# Nanobody variants against a putative thioesterase from Balneolaceae

The starting design is a 126-residue nanobody (VHH) with no reliably predicted position on its target, a putative thioesterase domain-containing protein from Balneolaceae. Nothing here is measured: every structure and outcome is computed.

Target sequence: MTVAEAQDYIYTNIPITKAMGMKIEKLSNNEVQLSLPIDKNINHRGSAFGGSIDSLFLTTGWAFIRFLIDHYTPTPIIVGSRGETSFIKPVLTDFVSQLEMPDEVEIQKFLSTFERFGKARITLKAGIYEDDELYASFEGDYVVVKSPE

Starting nanobody: EVQLVESGGGLVQPGGSLRLSCAASGRTLRNHFVAWYRQAPGKGRELVAGIDVRDITYYADSVKGRFTISRDNAKNTLYLQMNSLRPEDTAVYYCAALLQDEDADESDEDGYSLYWGQGTLVTVSS

Folding the sequences together gives this model.
């Protein structure tokens, strides 16, 4: 699944991401980054809206999982079962969610479980950084299942 | 009890080739994540090449185009063909397999463990 294919996929399957201007910057086995423009996602004080930050983080993990399982099914059900966001500093510019890449063993356990049982869970973490400082952080639990059959 | 035994390491000149083998016993490698890792002196263990449960192959950027991983399910053996070897490929190479831990006793669905061989030394030197 290419960046362009994944971009079309999130706009189609999560239409609000288009209105927010959400962009997939990087999507690979080594790095995952999604972005939002500040001008479409501001609060009344000119900083990033907390709901947009939550949406960006949740979709970052969702996009990575969709990328990982693309070879198994065209129609996975991917559900965030728990998410926790810490808002540390106000975000004042266009912002990027950087996925904290799980180690290879964790990814392979997830894939092996999904292949074997048609269902798997993974916990993912991400952060928004500016000048190497952490502005917000995220931890989410995801469940993925194959379509019912 | 699973055992992974590597062979095929040795001393080779730059530009040379080696083929590593990893014979598995006790458990099948079929339909499991299997991989070659390496550890150079003073460094951590790094993934070199892998075959995931989907049969998709993965390679570290430093070895793409030079190394080829393969699996022979009939012989329960994992291979690494290493061509165009460089001094920086010098390391102990480890075979690894991600297998469900049957000793999980009370059976845990995410009870997978990475099992390791003892390693085989590859030295690339003039």
């Amino acid at each position: 699944m290419t960046v362009a294919e994944a971009q079309d996929y999130i706009y189609t399957n999560i239409p609000i991401t288009k209105a927010m201007g959400m962009k997939i910057e990087k999507l690979s086995n080594n790095e995952v980054q999604l972005s939002l423009p500040i001008d479409k996602n501001i609060n009344h004080r000119g900083s990033a809206f907390g709901g947009s930050i939550d949406s960006l983080f949740l979709t970052t993990g969702w996009a990575f999982i969709r990328f990982l399982i693309d070879h198994y099914t065209p129609t996975p059900i991917i559900v965030g079962s728990r998410g926790e966001t810490s808002f540390i500093k106000p975000v004042l510019t266009d912002f990027v969610s950087q996925l904290e890449m799980p180690d290879e063993v964790e990814i392979q356990k997830f894939l092996s479980t999904f292949e074997r049982f048609g269902k798997a869970r993974i916990t993912l973490k991400a952060g928004i950084y500016e000048d190497d400082e952490l502005y917000a952080s995220f931890e989410g639990d995801y469940v993925v299942v194959k379509s019912p059959e | 009890e699973v055992q992974l035994v590597e062979s095929g390491g040795g001393l080779v000149q730059p530009g040379g080739s080696l083929r590593l083998s990893c014979a598995a016993s006790g458990r099948t490698l079929r339909n499991h994540f299997v991989a070659w890792y390496r550890q150079a002196p003073g460094k951590g263990r790094e993934l070199v090449a892998g075959i995931d449960v989907r049969d998709i192959t993965y390679y570290a950027d430093s070895v793409k185009g030079r190394f080829t991983i393969s699996r022979d399910n009939a012989k329960n053996t994992l291979y690494l063909q290493m061509n165009s070897l460089r001094p920086e490929d010098t390391a102990v190479y480890y075979c690894a397999a991600l297998l469900q831990d049957e000793d999980a006793d009370e059976s845990d669905e995410d009870g997978y463990s990475l099992y390791w061989g003892q390693g085989t030394l590859v030295t690339v030197s003039s």

Residues are numbered sequentially along each chain, not by an antibody scheme. Each trial makes one substitution in the running best, which at first is the starting design.

## Trial 1: R54D

The takeaway for R54D is that predicted binding deteriorates. This CDR2 substitution trades a long, positive side chain for a short, negative one. Neither version settles convincingly on the target, so contacts cannot show whether charge or reach matters. The binder keeps R54.

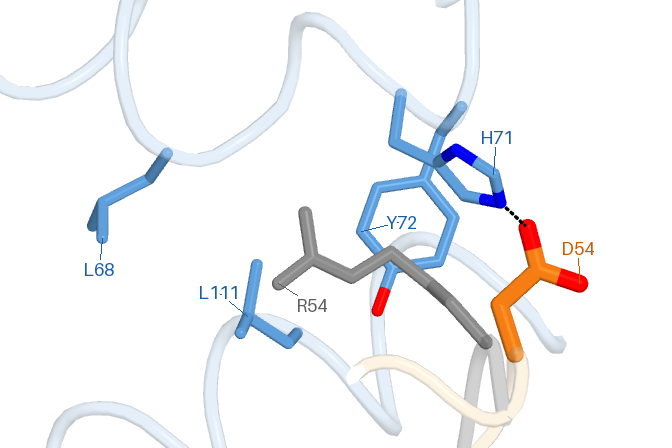
R54D, with the old side chain in gray, the new one in orange, and target L68, H71, Y72 and L111 in blue. Dashes in these pictures mark polar contacts in a single prediction; the description keeps to bonds found in a majority of the models.

## Trial 2: D52L

The D52L variant is predicted to bind the target less tightly than the running best. Leucine replaces a CDR2 carboxylate with a branched hydrocarbon, giving up both charge and side-chain hydrogen bonding. Placement is uncertain before and after, and D52 stays.

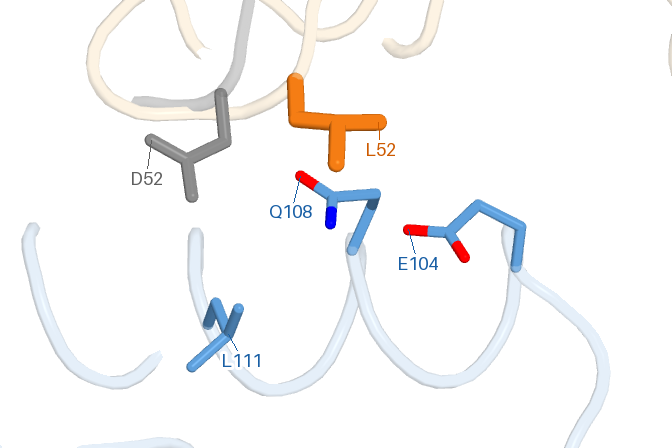
D52L with target residues E104, Q108 and L111.

## Trial 3: D52W

In the prediction, D52W renders the binder less sticky toward the target. Tryptophan offers a broad aromatic surface at the same CDR2 position, yet the binder still finds no definite seat. Two unfavorable hydrophobic replacements suggest that nonpolar surface alone does not help here. The substitution is dropped.

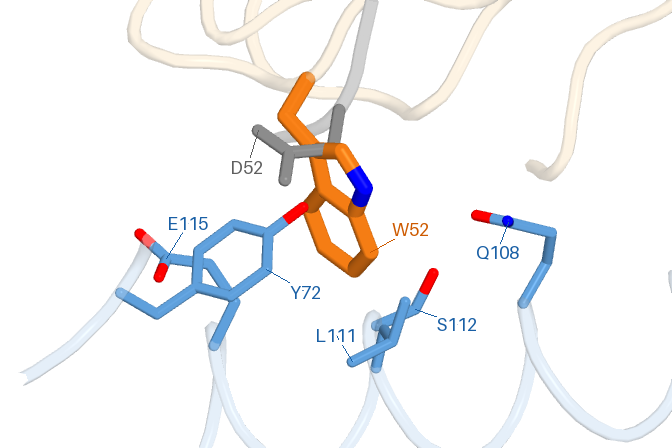
D52W, with the old binder laid onto the new pose, and target Y72, Q108, L111, S112 and E115.

## Trial 4: D52K

As for D52K, the modelled binder holds the target more loosely. Lysine reverses the charge and lengthens the side chain, again with no dependable contacts to inspect. All three replacements are larger than aspartate and lack its negative charge, so either property could be why D52, which is retained, fares better.

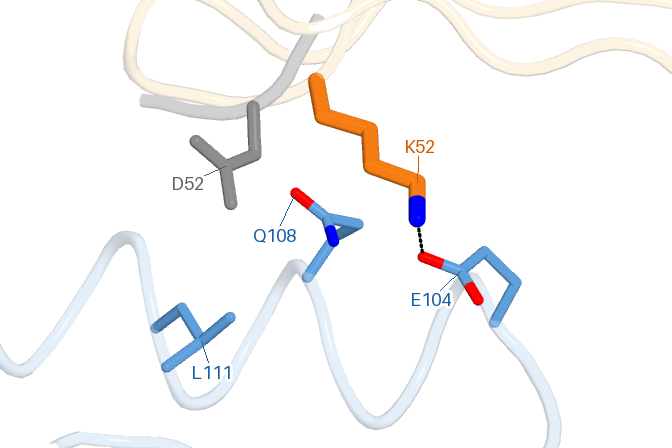
D52K alongside target E104, Q108 and L111.

## Trial 5: L114I

Given L114I, the variant is expected to fall short of the running best in binding the target. Isoleucine keeps this CDR3 residue's size and hydrophobicity but branches closer to the backbone. That hints at a sensitivity to shape, although neither pose is firm enough to confirm it. The binder keeps L114.

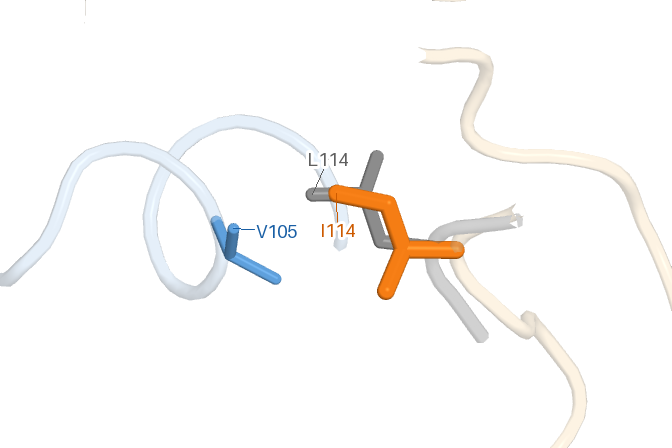
L114I with target residue V105.

## Trial 6: L98K

Bearing the L98K substitution, the binder is predicted to bind less strongly. A hydrophobic residue early in CDR3 becomes a flexible, charged one, which is generally costly to bury. With both poses unresolved, that cost is only a possible explanation. L98 stays.

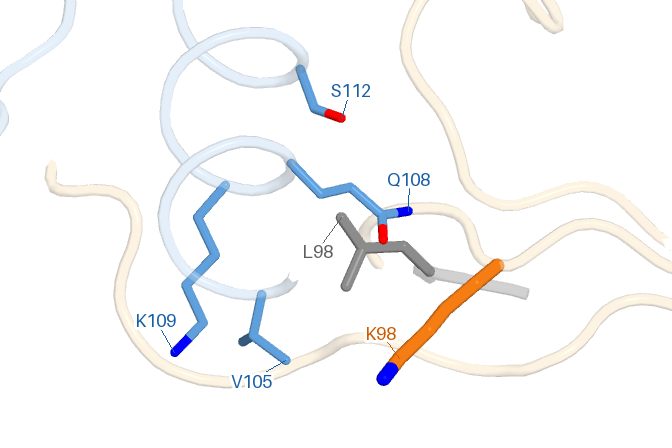
L98K with target V105, Q108, K109 and S112.

## Trial 7: E109L

The takeaway for E109L is that predicted binding holds steady. Exchanging this CDR3 glutamate for leucine removes a negative charge and leaves the binder's placement as doubtful as before. The starting design remains the running best.

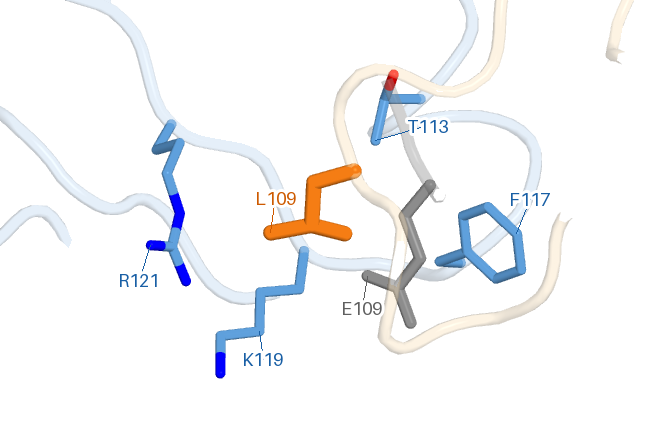
E109L with target T113, F117, K119 and R121.

## Trial 8: Q100H

The Q100H variant should, by prediction, bind the target more tightly than the running best. With glutamine at this CDR3 position, the binder has no settled pose. With histidine it has one, and the ring rests against R116 and F117 on a target helix.

A flat imidazole ring can lie against both an arginine's guanidinium group and a phenylalanine ring, and it is less flexible than glutamine. This plausibly gives the loop an anchor. Q100H is carried forward.

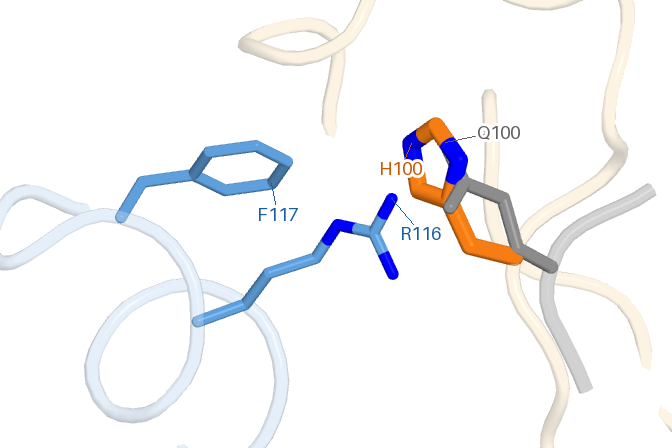
Q100H with target residues R116 and F117.

## Trial 9: L114F

In the model, L114F makes the binder less sticky toward the target. In the running best, binder L114 makes a hydrophobic contact with target V105. With phenylalanine, the whole pose becomes uncertain again. Since isoleucine also fares worse, the position seems to favor leucine's particular shape, and L114 is kept.

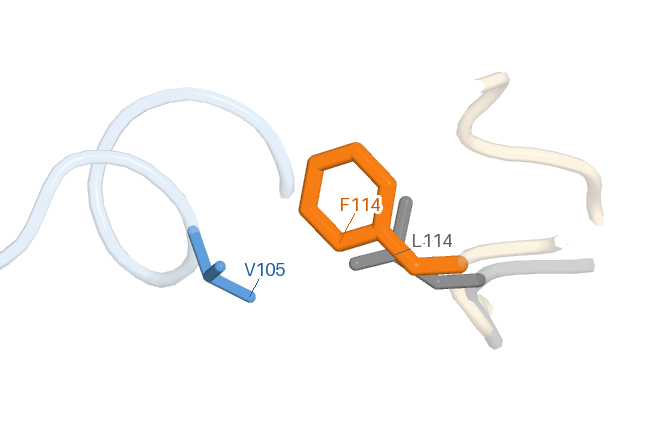
L114F alongside target V105.

## Trial 10: S107Y

With S107Y, the binder is computed to hold the target about as well as the running best does. The CDR3 serine only grazes target F117, whereas tyrosine lies against both F117 and K119 of the target. An aromatic ring suits those neighbors, and the contacts do not explain why it brings no gain. The substitution is not kept.

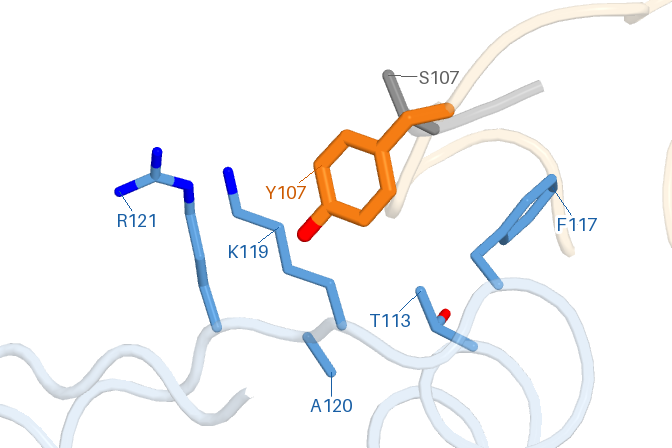
S107Y with target T113, F117, K119, A120 and R121.

## Trial 11: L98A

Given L98A, the variant is expected to roughly equal the running best in binding. Binder L98 sits against target Q108 and K109, while the shorter alanine makes no consistent contact, and the pose shifts.

Binder F33 gains packing against target E104, but like charges approach each other: binder R27 nears target R116, and binder D52 nears target E104. Binder L47 leaves target E104, and binder R54 and Y112 lose their hydrogen bonds to the target backbone at L68 and S112, respectively. The even outcome may reflect an alternative fit of similar quality. L98 stays.

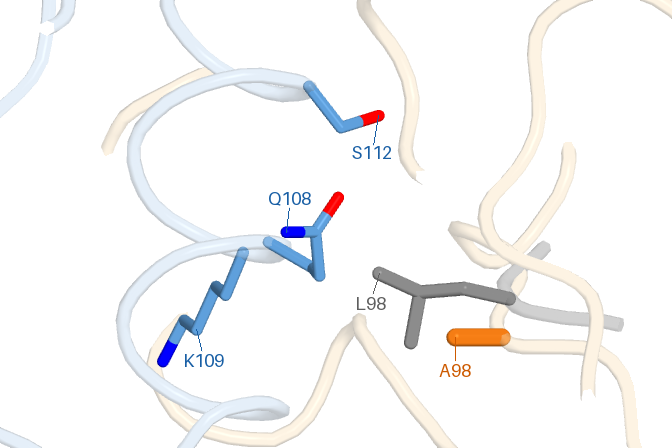
L98A with target Q108, K109 and S112.

## Trial 12: E109W

Bearing E109W, the binder is predicted to bind the target less strongly. The glutamate only brushes target T113 and R121. Tryptophan forms a hydrogen bond from its backbone to target T113 and spreads across target T113, F117, K119, A120 and R121.

The added contacts do not account for the decline. Leucine was tolerated here, albeit before the pose settled, so tryptophan's bulk is perhaps a likelier cause than the lost charge alone. The binder keeps E109.

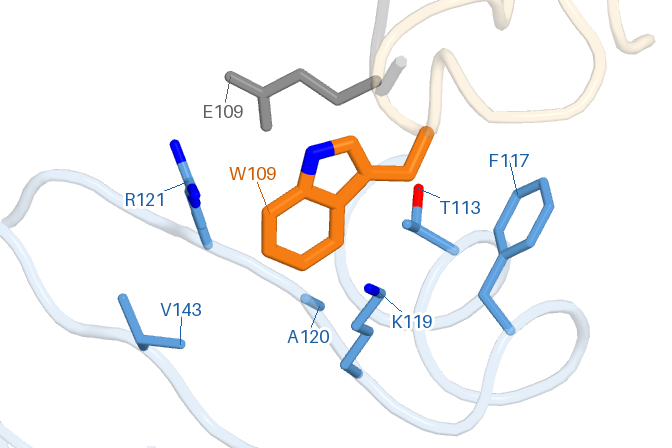
E109W with target T113, F117, K119, A120, R121 and V143.

## Trial 13: Y58N

The takeaway for Y58N is that predicted binding improves. The CDR2 tyrosine makes glancing contact with target N29 and Q108, and asparagine makes equally light contact with target E104. Such faint contacts leave the gain unexplained, though a smaller polar residue may be easier to accommodate at the edge of the interface. Y58N joins Q100H in the running best.

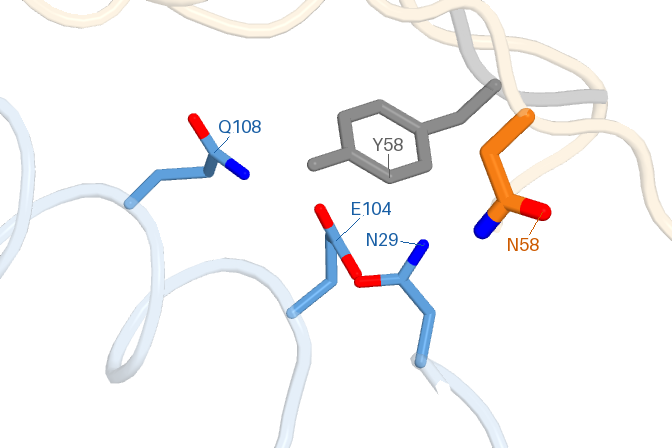
Y58N with target N29, E104 and Q108.

## Trial 14: Y112N

The Y112N variant is predicted to bind the target about as well as the running best. Binder Y112, in CDR3, hydrogen-bonds to the backbone of target S112 and leans on target S112 and R116. Asparagine also hydrogen-bonds to target S112, but packs against target K109 instead.

Elsewhere, binder L114 picks up contact with target V105, while binder H100 loses its packing against target F117. These exchanges appear to cancel, and Y112 is retained.

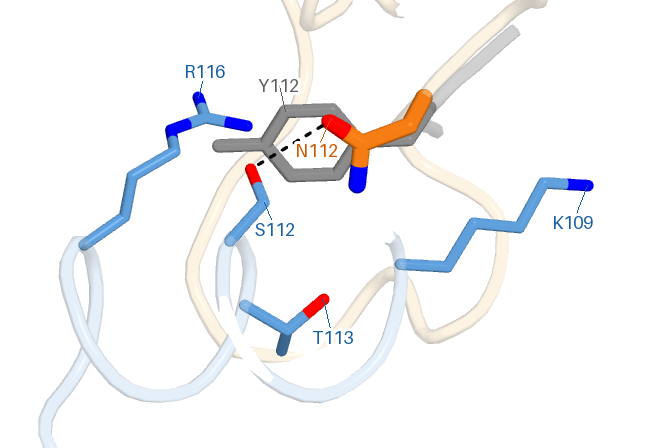
Y112N with target K109, S112, T113 and R116.

## Trial 15: V53L

In the prediction, V53L leaves the binder about as sticky toward the target as before. Binder V53, in CDR2, hydrogen-bonds through its backbone to target Q108 and rests on target L111. Leucine lacks that bond but keeps the L111 contact and extends to target Y72 and E115, while binder N58 gains a hydrogen bond to target E104. The new contacts seem to offset the lost one without adding an advantage, so V53 stays.

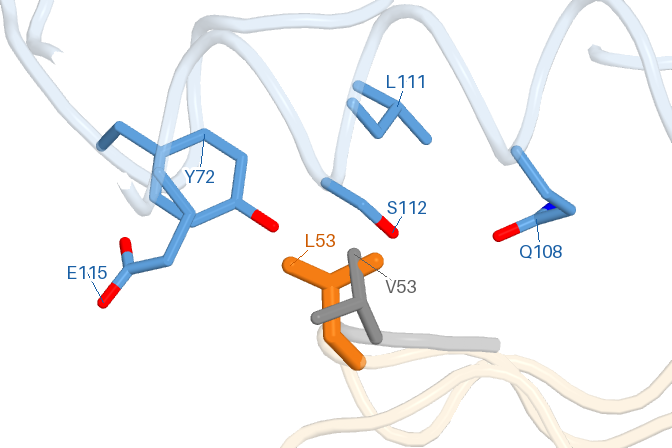
V53L with target Y72, Q108, L111, S112 and E115.

## Trial 16: S113K

As for S113K, the modelled binder holds the target more tightly. The CDR3 serine has no persistent target contact, and lysine only skims target K109, a like charge that is unlikely to attract it.

The clearer change is at binder E109, which gains a hydrogen bond from its backbone to target T113 and packing against target F117. The benefit is therefore probably indirect, arising from how the loop sits. S113K is carried forward with Q100H and Y58N.

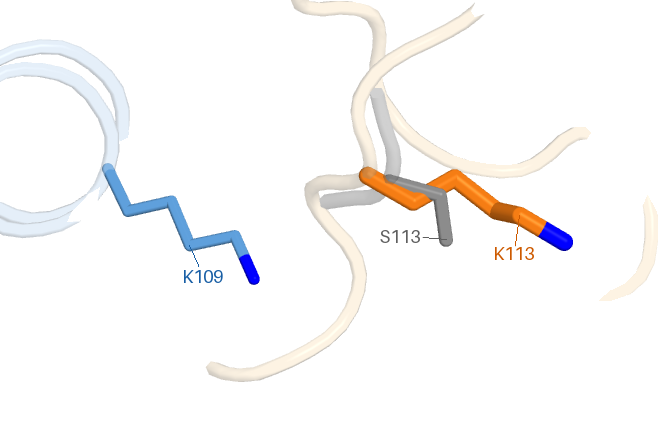
S113K with target residue K109.

## Trial 17: H100D

Given H100D, the variant is expected to fall short of the running best in binding. Aspartate forms a salt bridge with target R116 but gives up histidine's packing against target R116 and F117. Binder E109 also loses its backbone hydrogen bond to target T113 and its contact with target F117, and binder Y112 comes away from target R116.

A charge pair apparently cannot replace a ring that both covers this patch and supports neighboring contacts. H100 is kept.

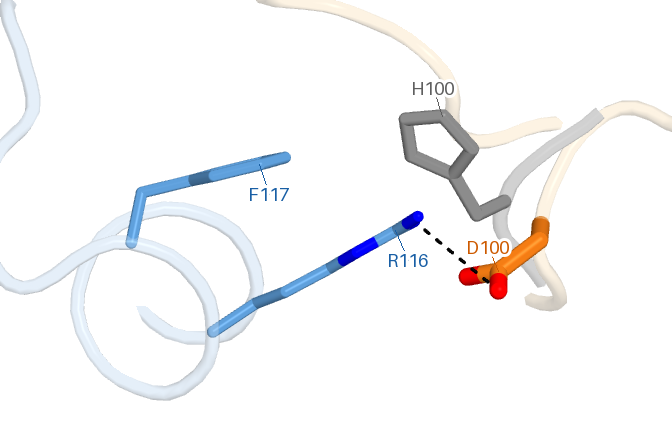
H100D alongside target R116 and F117.

## Trial 18: V53N

Bearing V53N, the binder is predicted to bind the target less strongly. Asparagine hydrogen-bonds to target Y72, but valine's backbone bond to target Q108 and its packing against target L111 both disappear. Binder D52 moves away from the like charge of target E104, yet also loses contact with target Q108, and binder R54 loses its hydrogen bond to target N29.

Leucine gave up the same backbone bond without penalty while still touching target L111, which points to hydrophobic packing as the more important role. V53 stays.

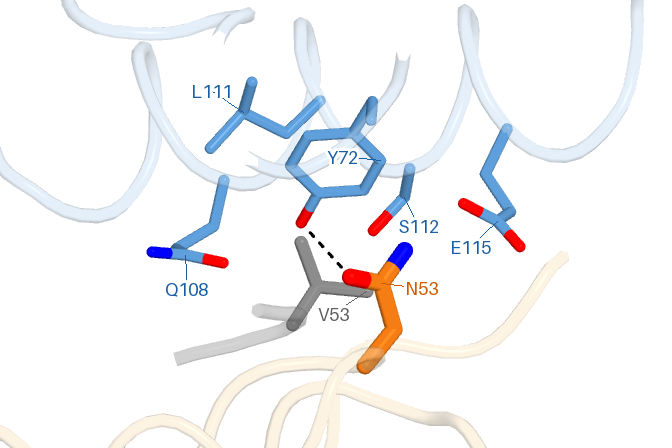
V53N with target Y72, Q108, L111, S112 and E115.

## The overall best: Y58N, Q100H and S113K

The best design in the series carries Y58N, Q100H and S113K. It ranks far above the starting design in predicted binding, and its interface is modelled with moderate confidence.

Final nanobody: EVQLVESGGGLVQPGGSLRLSCAASGRTLRNHFVAWYRQAPGKGRELVAGIDVRDITNYADSVKGRFTISRDNAKNTLYLQMNSLRPEDTAVYYCAALLHDEDADESDEDGYKLYWGQGTLVTVSS

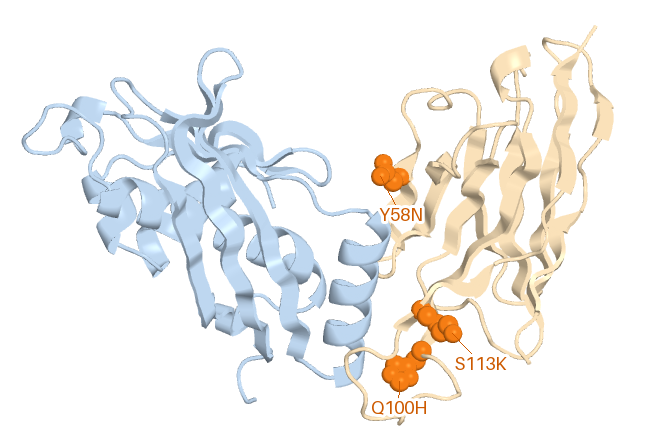
The whole final complex, with the target in pale blue, the binder in pale orange and the side chains that differ from the start as orange spheres.

## What this target wants from a binder

The predictions favor a binder that lies along the target's helical stretch from E104 to F117. At one end, binder F33 in CDR1 and framework L47 pack against target E104, and binder F33, D52 and L98 meet target Q108.

In CDR2, they favor an aliphatic residue at binder position 53, valine or leucine, against target L111. Arginine suits binder position 54, where it hydrogen-bonds to target N29 and the backbone of target L68 and lies along target H71, Y72 and L111. Binder D52 outranks every replacement tried, despite ending up close to target E104, and asparagine is preferred to tyrosine at binder position 58.

In CDR3, the clearest preference is for histidine at binder position 100, against target R116 and F117. Binder E106 adds a hydrogen bond from its backbone to target R116. Binder E109 engages target T113 and F117, apparently helped by binder K113, and forms a salt bridge with target R121. Binder position 112 accepts tyrosine or asparagine, both of which hydrogen-bond to target S112, and position 114 does best with leucine.

On the binder, the predictions disfavor aspartate at 54 or 100, lysine at 98, asparagine at 53, tryptophan at 109, isoleucine or phenylalanine at 114, and the larger residues tried at 52. They also give no automatic reward for extra contact or a new salt bridge, so a substitution is best judged together with what happens to the contacts around it.